# Mutating an antibody Fv against S100-A10

Target, protein S100-A10: MPSQLEHAMETLMFTFHKYAGDKEHLAKEDLRALMDKEFPGFLENQRDPNALDRILRDVEQSRDGRVGFQGFFSLVAGLTIACN

Starting Fv: VH: EVQLVESGGGLVQPGGSLRLSCAASGYTFSEDIMHWVRQAPGKGLEWVARVFVAIGLVSYNQKFKGRFTLSVDNSKNTAYLQMNSLRAEDTAVYYCARKQPNWWGQGTLVTVSS VL: DIQMTQSPSSLSASVGDRVTITCRSSQSISDSDGPLDYHWYQQKPGKAPKLLIYTTDKLASGVPSRFSGSGSGTDFTLTISSLQPEDFATYFCSQETIGLNTFGQGTKVEIK

Folding the sequences together gives this model.
Amino acid sequence: MPSQLEHAMETLMFTFHKYAGDKEHLAKEDLRALMDKEFPGFLENQRDPNALDRILRDVEQSRDGRVGFQGFFSLVAGLTIACN
Amino acid sequence: EVQLVESGGGLVQPGGSLRLSCAASGYTFSEDIMHWVRQAPGKGLEWVARVFVAIGLVSYNQKFKGRFTLSVDNSKNTAYLQMNSLRAEDTAVYYCARKQPNWWGQGTLVTVSS
Amino acid sequence: DIQMTQSPSSLSASVGDRVTITCRSSQSISDSDGPLDYHWYQQKPGKAPKLLIYTTDKLASGVPSRFSGSGSGTDFTLTISSLQPEDFATYFCSQETIGLNTFGQGTKVEIK
Repeated sequence: MPSQLEHAMETLMFTFHKYAGDKEHLAKEDLRALMDKEFPGFLENQRDPNALDRILRDVEQSRDGRVGFQGFFSLVAGLTIACN
Repeated sequence: EVQLVESGGGLVQPGGSLRLSCAASGYTFSEDIMHWVRQAPGKGLEWVARVFVAIGLVSYNQKFKGRFTLSVDNSKNTAYLQMNSLRAEDTAVYYCARKQPNWWGQGTLVTVSS
Repeated sequence: DIQMTQSPSSLSASVGDRVTITCRSSQSISDSDGPLDYHWYQQKPGKAPKLLIYTTDKLASGVPSRFSGSGSGTDFTLTISSLQPEDFATYFCSQETIGLNTFGQGTKVEIK
């Protein structure tokens, strides 16, 4: 039986793959959809029309505008720290 | 370039066991999702199990819990389905598939018959 | 247990017709069961299924724009705006959660 922490990891992995669709990454529009649905209000609260682009630059690994599996976990870690 | 190749199907008697293999290539297996889905002749699709490969956690259709075991070998980019206590109603084509699933193998036929 | 019920079980249509297939989940599991997702598949005889629509309304790569999906709650629809000869197939819906994936029983589309 998975632990609560393992279940949380399953949820994160499910969420990444849900928004990535048939890709191995999140494109910018996928990331916007994820942020708007899963973290409602977060982008608006940044008071920066370029907040999404800033987040994308912080978590992309290859400077290609794509958020891979590892970049997604970096995003989650950053959001967790910011929301405490 | 994504390829999923099932193998290990065949004829087996009721009560027998069989292990299916799914060799994956063309994508990052260790960060992805693998499913087993089956289809009895002339019937619809039935989900068997899924693994989030990165942490090795498997979810099973309750119907098969205890009889079927999904495992992975990351060094070989391969998933397995160990099937025990097989019954005639387990006769089906067994597919492995990736993600939603989206990418599907060609399937391997399992026939359970006396 | 979740059941996905498709309607109709089969249909006959002519090339150029608009075809609508519906799928109903026996229960919504969004709030208590974590995230969920809905998909549509096409399967031709002797072939593996092919993903058409993921996440209710998103077109999978390489799928023609005549295919579209919609829905909310427990009711979901696949639409083919102008049926083509290559669309003769069986169509399946599915509901995916972290712990469960359930397929509908299928809808066979035959071209007159």

## The site

The Fv sits on a helical stretch of the target running from E6 to A20, the loop from G21 to E24 that follows it, and F69 and Q70 on another helix. M9, M13, F14 and F69 offer hydrophobic surface, while the loop offers charges and backbone groups. Antibody residues carry a VH or VL prefix and are numbered sequentially along each chain; residues without a prefix belong to the target.

All structures and binding outcomes here are computed predictions, not measurements. Each mutant is built on the best design so far and compared with it.

## Mutant 1: VL E96G + VL T97G

In CDR-L3, VL E96 rests against F14 and VL T97 only grazes it. If both became glycine, binding would probably be unchanged, so neither mutation is kept.

The glycines hardly reach F14. Elsewhere, VL D37 gains a salt bridge to K18 and VL L36 loses its backbone hydrogen bond there. A charged glutamate may simply be a modest partner for an aromatic ring.

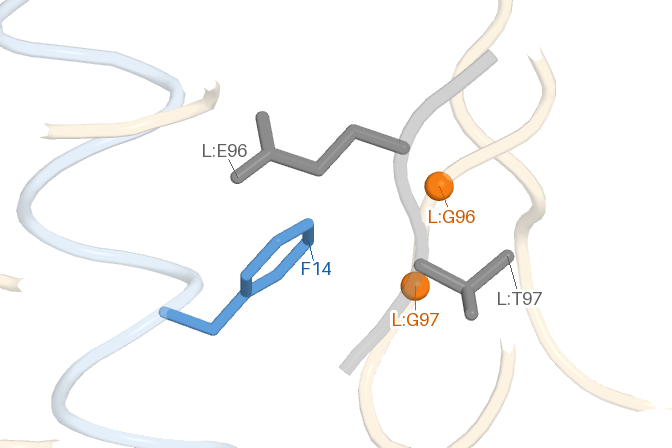
VL E96G + VL T97G beside F14, with old side chains in gray, new ones in orange and target residues in blue. Throughout, dashed lines are the polar contacts of just the one model drawn; a bond that most other predictions lack is treated as absent in the text.

## Mutant 2: VL A60G + VL S61G

In CDR-L2, VL A60 brushes D22, and VL S61 hydrogen-bonds to it through both backbone and side chain. Predicted binding strength seems level with the best design so far, which stays in place.

VL G60 has no steady contact and VL G61 only skims D22. The lost hydrogen bonds appear to be worth little, perhaps because water can replace them.

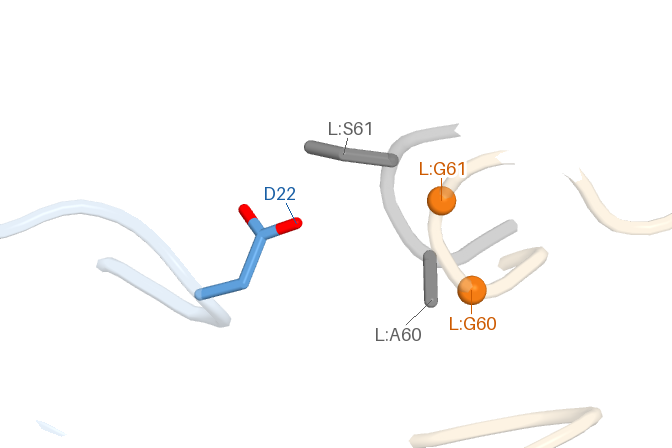
VL A60G + VL S61G near D22.

## Mutant 3: VL P35L + VL G99Y

VL P35 in CDR-L1 lies against T11 and F14, while VL G99 in CDR-L3 makes no steady contact. Think of this pair as a predicted upgrade to binding; both mutations are carried forward.

VL L35 holds on to T11 but not F14. VL Y99 stacks against H7 and hydrogen-bonds to it. Filling an unused position with a large ring plausibly extends the interface, although the leucine may share the credit.

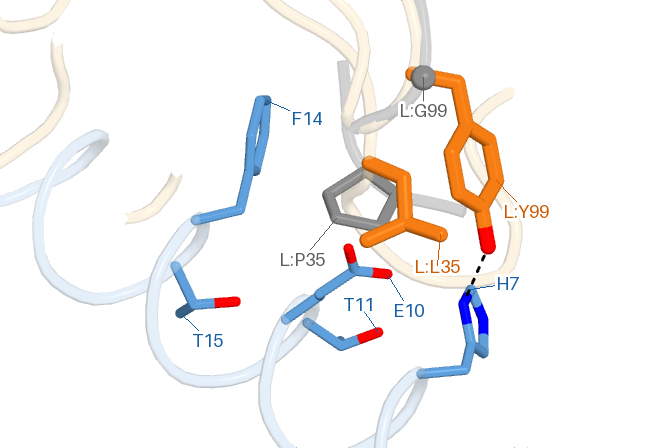
VL P35L + VL G99Y with H7, E10, T11, F14 and T15.

## Mutant 4: VH A54I + VH I55N + VL D37R + VL T97S

In CDR-H2, VH A54 touches M13 and VH I55 covers M9 and M13. VL D37 lies against K18, and VL T97 grazes F14. If these mutations were made, binding would probably be severely compromised, and they are dropped.

The model cannot place this Fv reliably, so there are no new contacts to read. A polar asparagine facing methionines and an arginine beside the positive K18 are both plausible liabilities, but neither is tested alone.

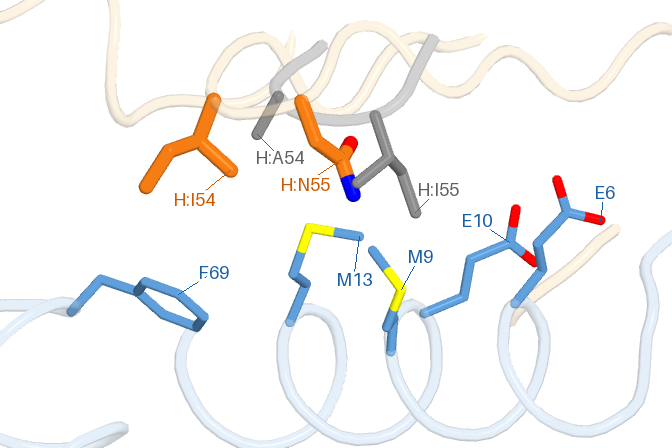
VH A54I + VH I55N with E6, M9, E10, M13 and F69.

## Mutant 5: VH A54L + VH Q100L

VH A54 touches M13, and VH Q100 in CDR-H3 hydrogen-bonds to the backbone of G21. Predicted binding strength seems higher than for the best design so far, and this mutant takes its place.

VH L54 spans M13 and F69, while VH L100 sits against G21. VH I55 lets go of M13, and VH T28 loses its backbone hydrogen bond to E24. Burying more nonpolar surface may outweigh these losses, with the share of each leucine unknown.

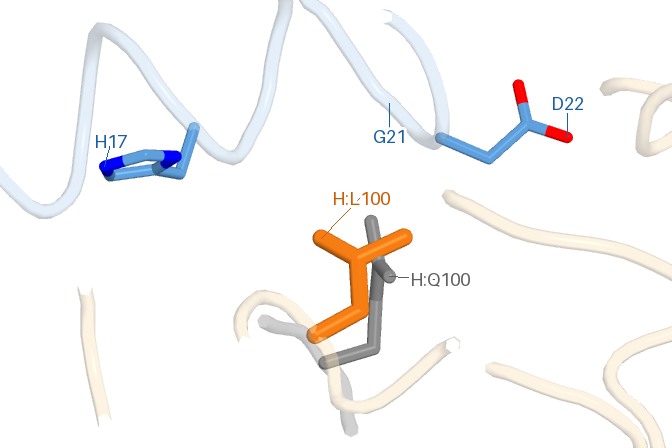
VH Q100L with H17, G21 and D22.

## Mutant 6: VL G34N + VL I98L

VL G34 just reaches K18, and VL I98 lies across E10, T11 and F14. Think of this pair as neutral for predicted binding; it is not kept.

VL N34 finds no steady partner. VL L98 gives up T11 but retains E10 and F14, suggesting that a similarly sized hydrophobic side chain can do the same job.

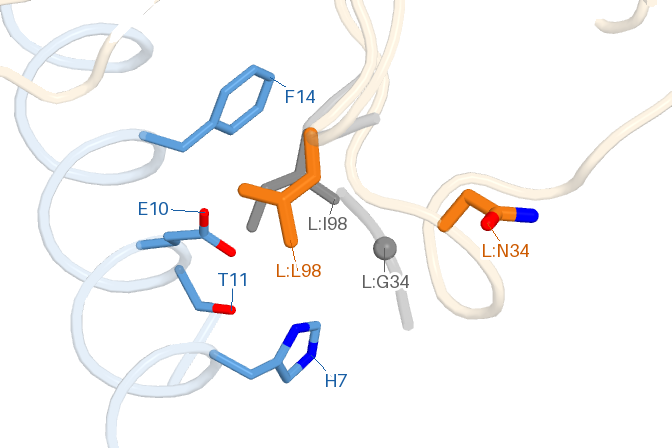
VL G34N + VL I98L with H7, E10, T11 and F14.

## Mutant 7: VH K99G + VL S61G

VH K99 in CDR-H3 hydrogen-bonds to H17 and the K23 backbone and leans on D22, to which VL S61 is hydrogen-bonded. If both became glycine, binding would probably be badly compromised, so the pair is discarded.

No dependable pose emerges. Since VL S61G was tolerated in mutant 2, suspicion falls on losing the lysine, which may anchor the Fv where the helix turns into the loop.

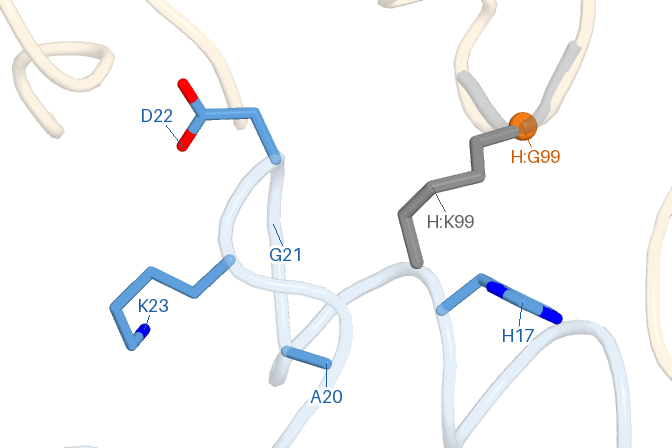
VH K99G with H17, A20, G21, D22 and K23.

## Mutant 8: VH L57S + VL D37V + VL E96I + VL T97A

VH L57 in CDR-H2 contacts P2, E6 and E10. VL D37 lies against K18, VL E96 against F14, and VL T97 grazes F14. Predicted binding strength seems higher than for the best design so far, and all four mutations are carried forward.

VH S57 hydrogen-bonds to E10. VL V37 and VL I96 keep their partners, and VL A97 remains marginal. VH L100 shifts from G21 onto F14 and H17. A hydroxyl suits the acidic E10, and replacing carboxylates with hydrocarbon may make F14 and the stem of K18 easier to bury. These effects cannot be separated here.

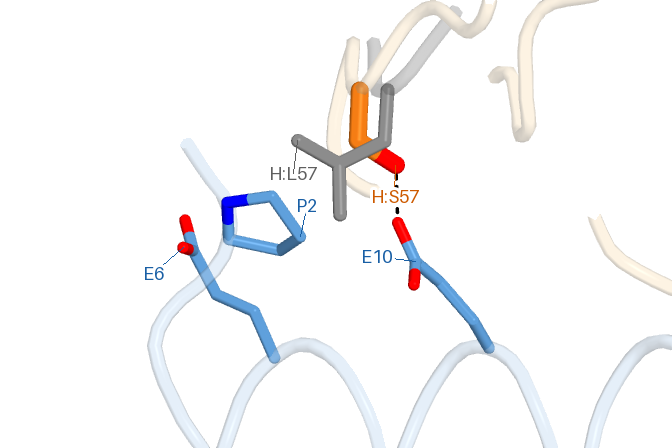
VH L57S with P2, E6 and E10.

## Mutant 9: VH D32Q + VH N102K + VL V37E + VL I98S

VH D32 sits close to the like-charged E24, and VH N102 hydrogen-bonds to the G21 backbone. VL V37 contacts K18, and VL I98 covers E10, T11 and F14. Think of this set as a large predicted downgrade to binding; none of it is kept.

The charges pair up well: VH K102 forms a salt bridge with D22, VL E37 forms one with K18, and VH Q32 removes the like-charge pairing. However, VL S98 only brushes H7, and VH L100 leaves F14 and K18. Surface salt bridges may be poor compensation for lost hydrophobic packing, though no single mutation can be blamed.

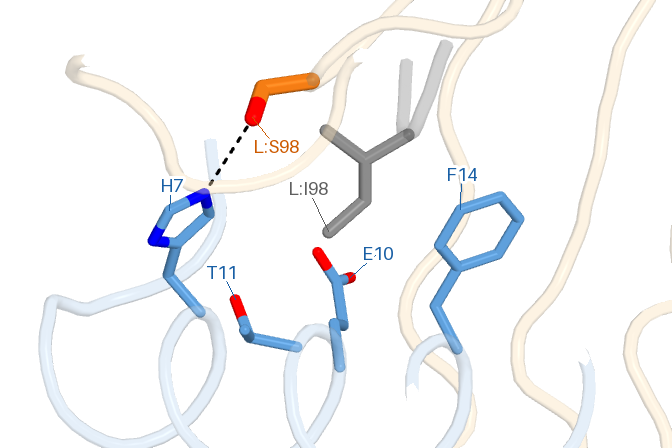
VL I98S with H7, E10, T11 and F14.

## Mutant 10: VH F52Y + VL D33E

VH F52 in CDR-H2 rests on E10 and M13, while VL D33 has no steady contact. If these mutations were made, binding would probably be unaffected, and the best design so far stands.

VH Y52 has the same partners, and VL E33 stays off the target. The ring seems to do the work, with the added hydroxyl finding no hydrogen bond to the target.

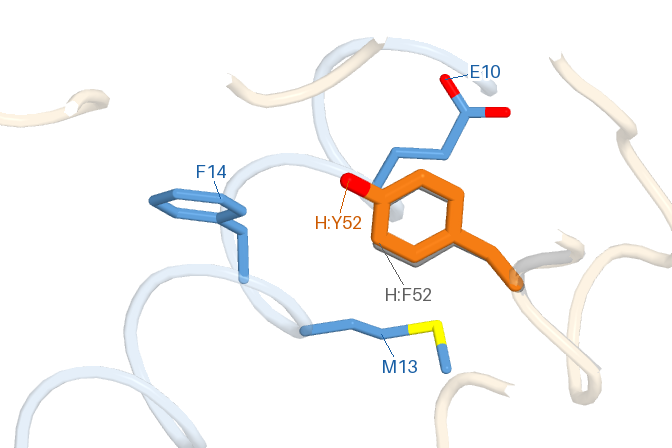
VH F52Y with E10, M13 and F14.

## Mutant 11: VL L36A + VL L100T

VL L36 skims F14 and K18, and VL L100 has no lasting contact with the target. Predicted binding strength seems level with the best design so far, so the pair is set aside.

VL A36 just reaches K18, VL T100 remains out of contact, and VH I55 slips off E6. Both leucines appear peripheral to the interface.

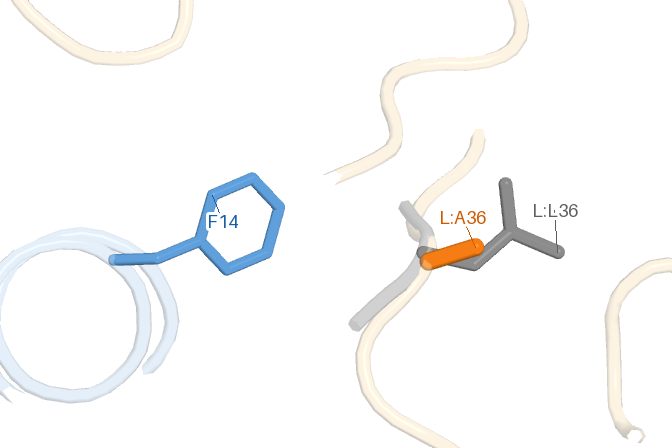
VL L36A near F14.

## Mutant 12: VH F52Y + VL L36A

This mutant combines the change at VH F52, which rests on E10 and M13, with that at VL L36, which skims F14 and K18. Think of the combination as neutral for predicted binding; it is not adopted.

VH Y52 now also reaches F14, while VL A36 only brushes K18. The extra contact brings no evident benefit, in line with mutants 10 and 11.

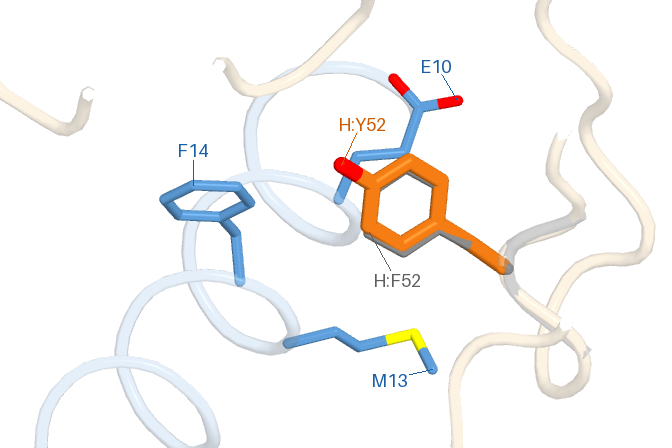
VH F52Y beside E10, M13 and F14.

## Mutant 13: VH K99Q + VL I98V

VH K99 hydrogen-bonds to H17 and the backbones of G21 and K23, and leans on D22. VL I98 covers E10, T11 and F14. If both were replaced, binding would probably be heavily compromised, so the mutant is rejected.

VH Q99 touches H17 without those hydrogen bonds, and VL V98 retains only F14. VH L54 also loses F69, and VH L100 loses F14. Shorter, neutral glutamine seems unable to replace lysine's ammonium group among the backbone carbonyls, although the smaller valine may contribute.

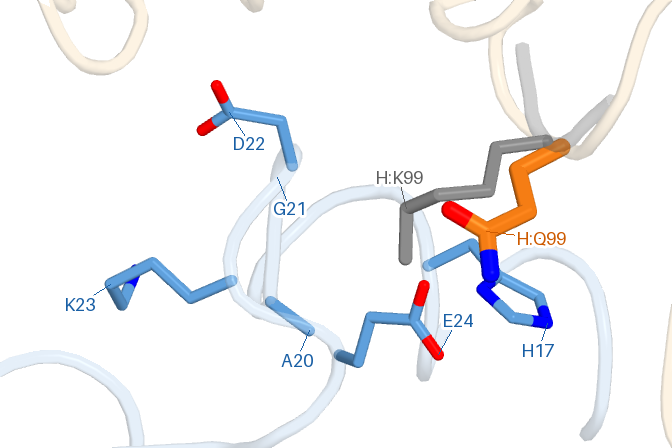
VH K99Q with H17, A20 and the G21–E24 loop.

## Mutant 14: VH R50G + VL I96W

VH R50 makes no steady contact, and VL I96 rests against F14. Predicted binding strength seems level with the best design so far, which is retained.

VH G50 stays off the target. VL W96 contacts F14, while VH L100 moves from F14 and K18 to G21. The larger ring may trade one contact for another instead of adding to the total.

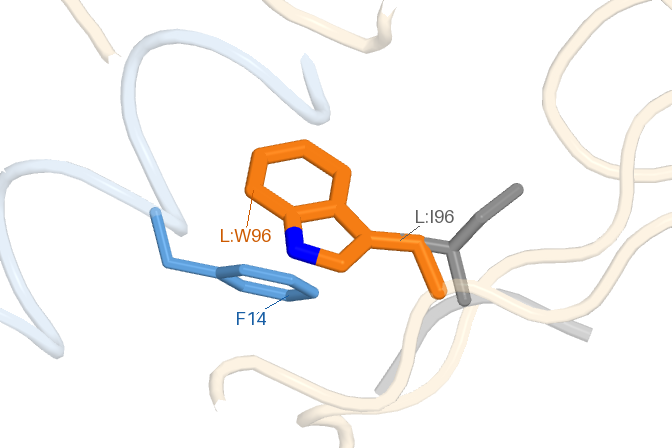
VL I96W beside F14.

## Mutant 15: VL S61A + VL Y99F

VL S61 makes a backbone hydrogen bond to D22. VL Y99 lies against H7 and E10 and hydrogen-bonds to both. Think of removing these hydroxyls as neutral for predicted binding; the mutations are not kept.

VL A61 preserves the backbone bond. VL F99 keeps only its packing on H7, while VH R50 picks up a salt bridge to E10. Either the tyrosine's ring matters more than its hydroxyl, or the new salt bridge offsets the loss.

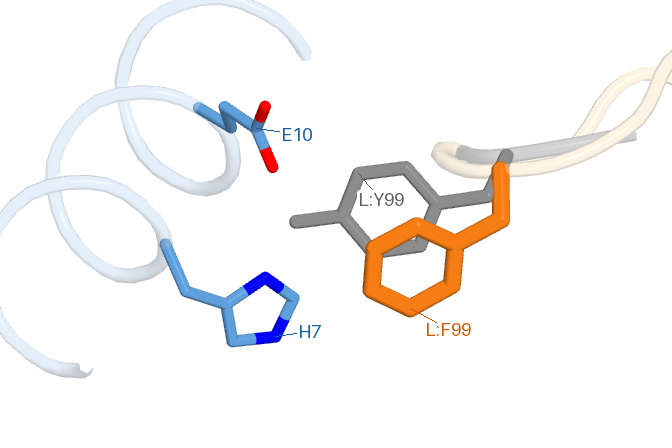
VL Y99F with H7 and E10.

## Mutant 16: VH E31G + VH V53T

VH E31 in CDR-H1 lies against F69 and makes a backbone hydrogen bond to H17, while VH V53 grazes M13. If these mutations were made, binding would probably be greatly compromised, and they are dropped.

VH G31 only brushes M13, and VH T53 has no steady contact. VH L54 loses F69, and VH L100 loses F14 and K18. Glycine removes the side chain and may loosen the loop that meets H17, but the threonine could also disturb CDR-H2.

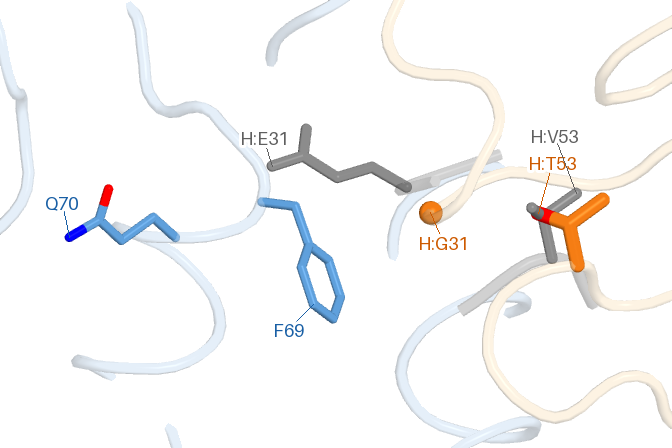
VH E31G + VH V53T with F69 and Q70.

## Mutant 17: VH S30T + VL S61G

VH S30 skims M13, and VL S61 bonds to D22 through its backbone. Predicted binding strength seems level with the best design so far, so nothing is carried forward.

VH T30 and VL G61 reproduce those contacts. A backbone hydrogen bond needs no side chain, which fits the apparent tolerance of VL position 61.

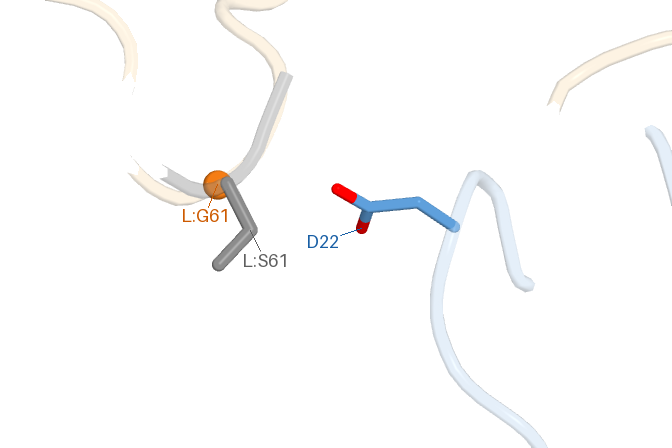
VL S61G near D22.

## Mutant 18: VH K99G + VL D33N

VH K99 engages H17, G21, D22 and K23, whereas VL D33 has no steady partner. Think of this pair as a steep predicted downgrade to binding; it is discarded.

VH G99 hardly reaches H17, and VL N33 remains off the target. VH N102 loses its hydrogen bond to G21, and VH L100 leaves F14 and K18. With VL position 33 out of contact before and after, the missing lysine is the likely cause, as in mutants 7 and 13.

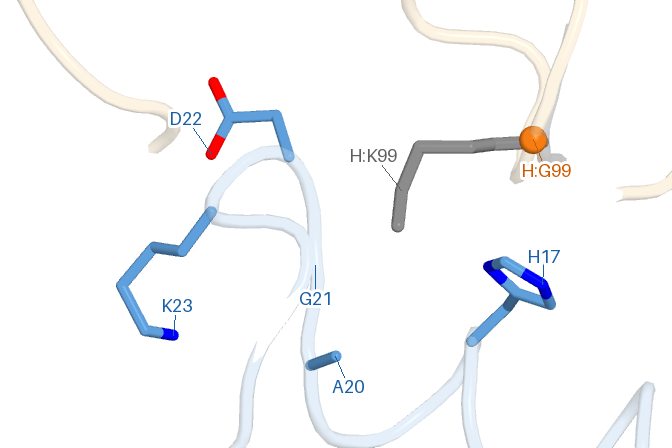
VH K99G beside H17, A20, G21, D22 and K23.

## The best design

Mutant 8 is the best overall, with a confidently modelled interface and far better predicted binding than the starting Fv. It carries VH A54L + VH L57S + VH Q100L and VL P35L + VL D37V + VL E96I + VL T97A + VL G99Y.

Final Fv: VH: EVQLVESGGGLVQPGGSLRLSCAASGYTFSEDIMHWVRQAPGKGLEWVARVFVLIGSVSYNQKFKGRFTLSVDNSKNTAYLQMNSLRAEDTAVYYCARKLPNWWGQGTLVTVSS VL: DIQMTQSPSSLSASVGDRVTITCRSSQSISDSDGLLVYHWYQQKPGKAPKLLIYTTDKLASGVPSRFSGSGSGTDFTLTISSLQPEDFATYFCSQIAIYLNTFGQGTKVEIK

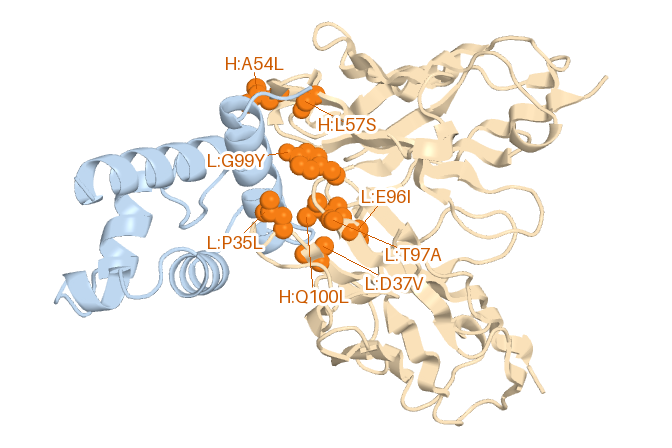
The whole final complex, with the target in pale blue, the Fv in pale orange and side chains that differ from the start as orange spheres.

## What S100-A10 wants from a binder

The predictions favor a polar anchor at the end of the target helix. Lysine at VH 99 hydrogen-bonds to H17 and the backbones of G21 and K23, and every mutant that replaces it fares far worse. They also favor keeping VH E31 against H17 and F69, though it is only changed together with VH V53.

Along the helix, the predictions favor hydrophobic cover: VH L54 on M13 and F69, VH I55 on M9, and phenylalanine or tyrosine at VH 52. Around F14 and K18, the best design uses VH L100, VL L35, VL V37 and VL I96, with isoleucine or leucine suiting VL 98. An aromatic ring at VL 99 reaches H7, and a serine at VH 57 meets E10. These preferences come from combined mutations, so their individual weights are uncertain.

The side chains at VL 33, 36 and 61 appear to matter little. The predictions argue against losing the anchoring lysine, and more tentatively against shrinking VL 98, making VH 55 polar, placing a positive charge beside K18, or trading hydrophobic packing for surface salt bridges.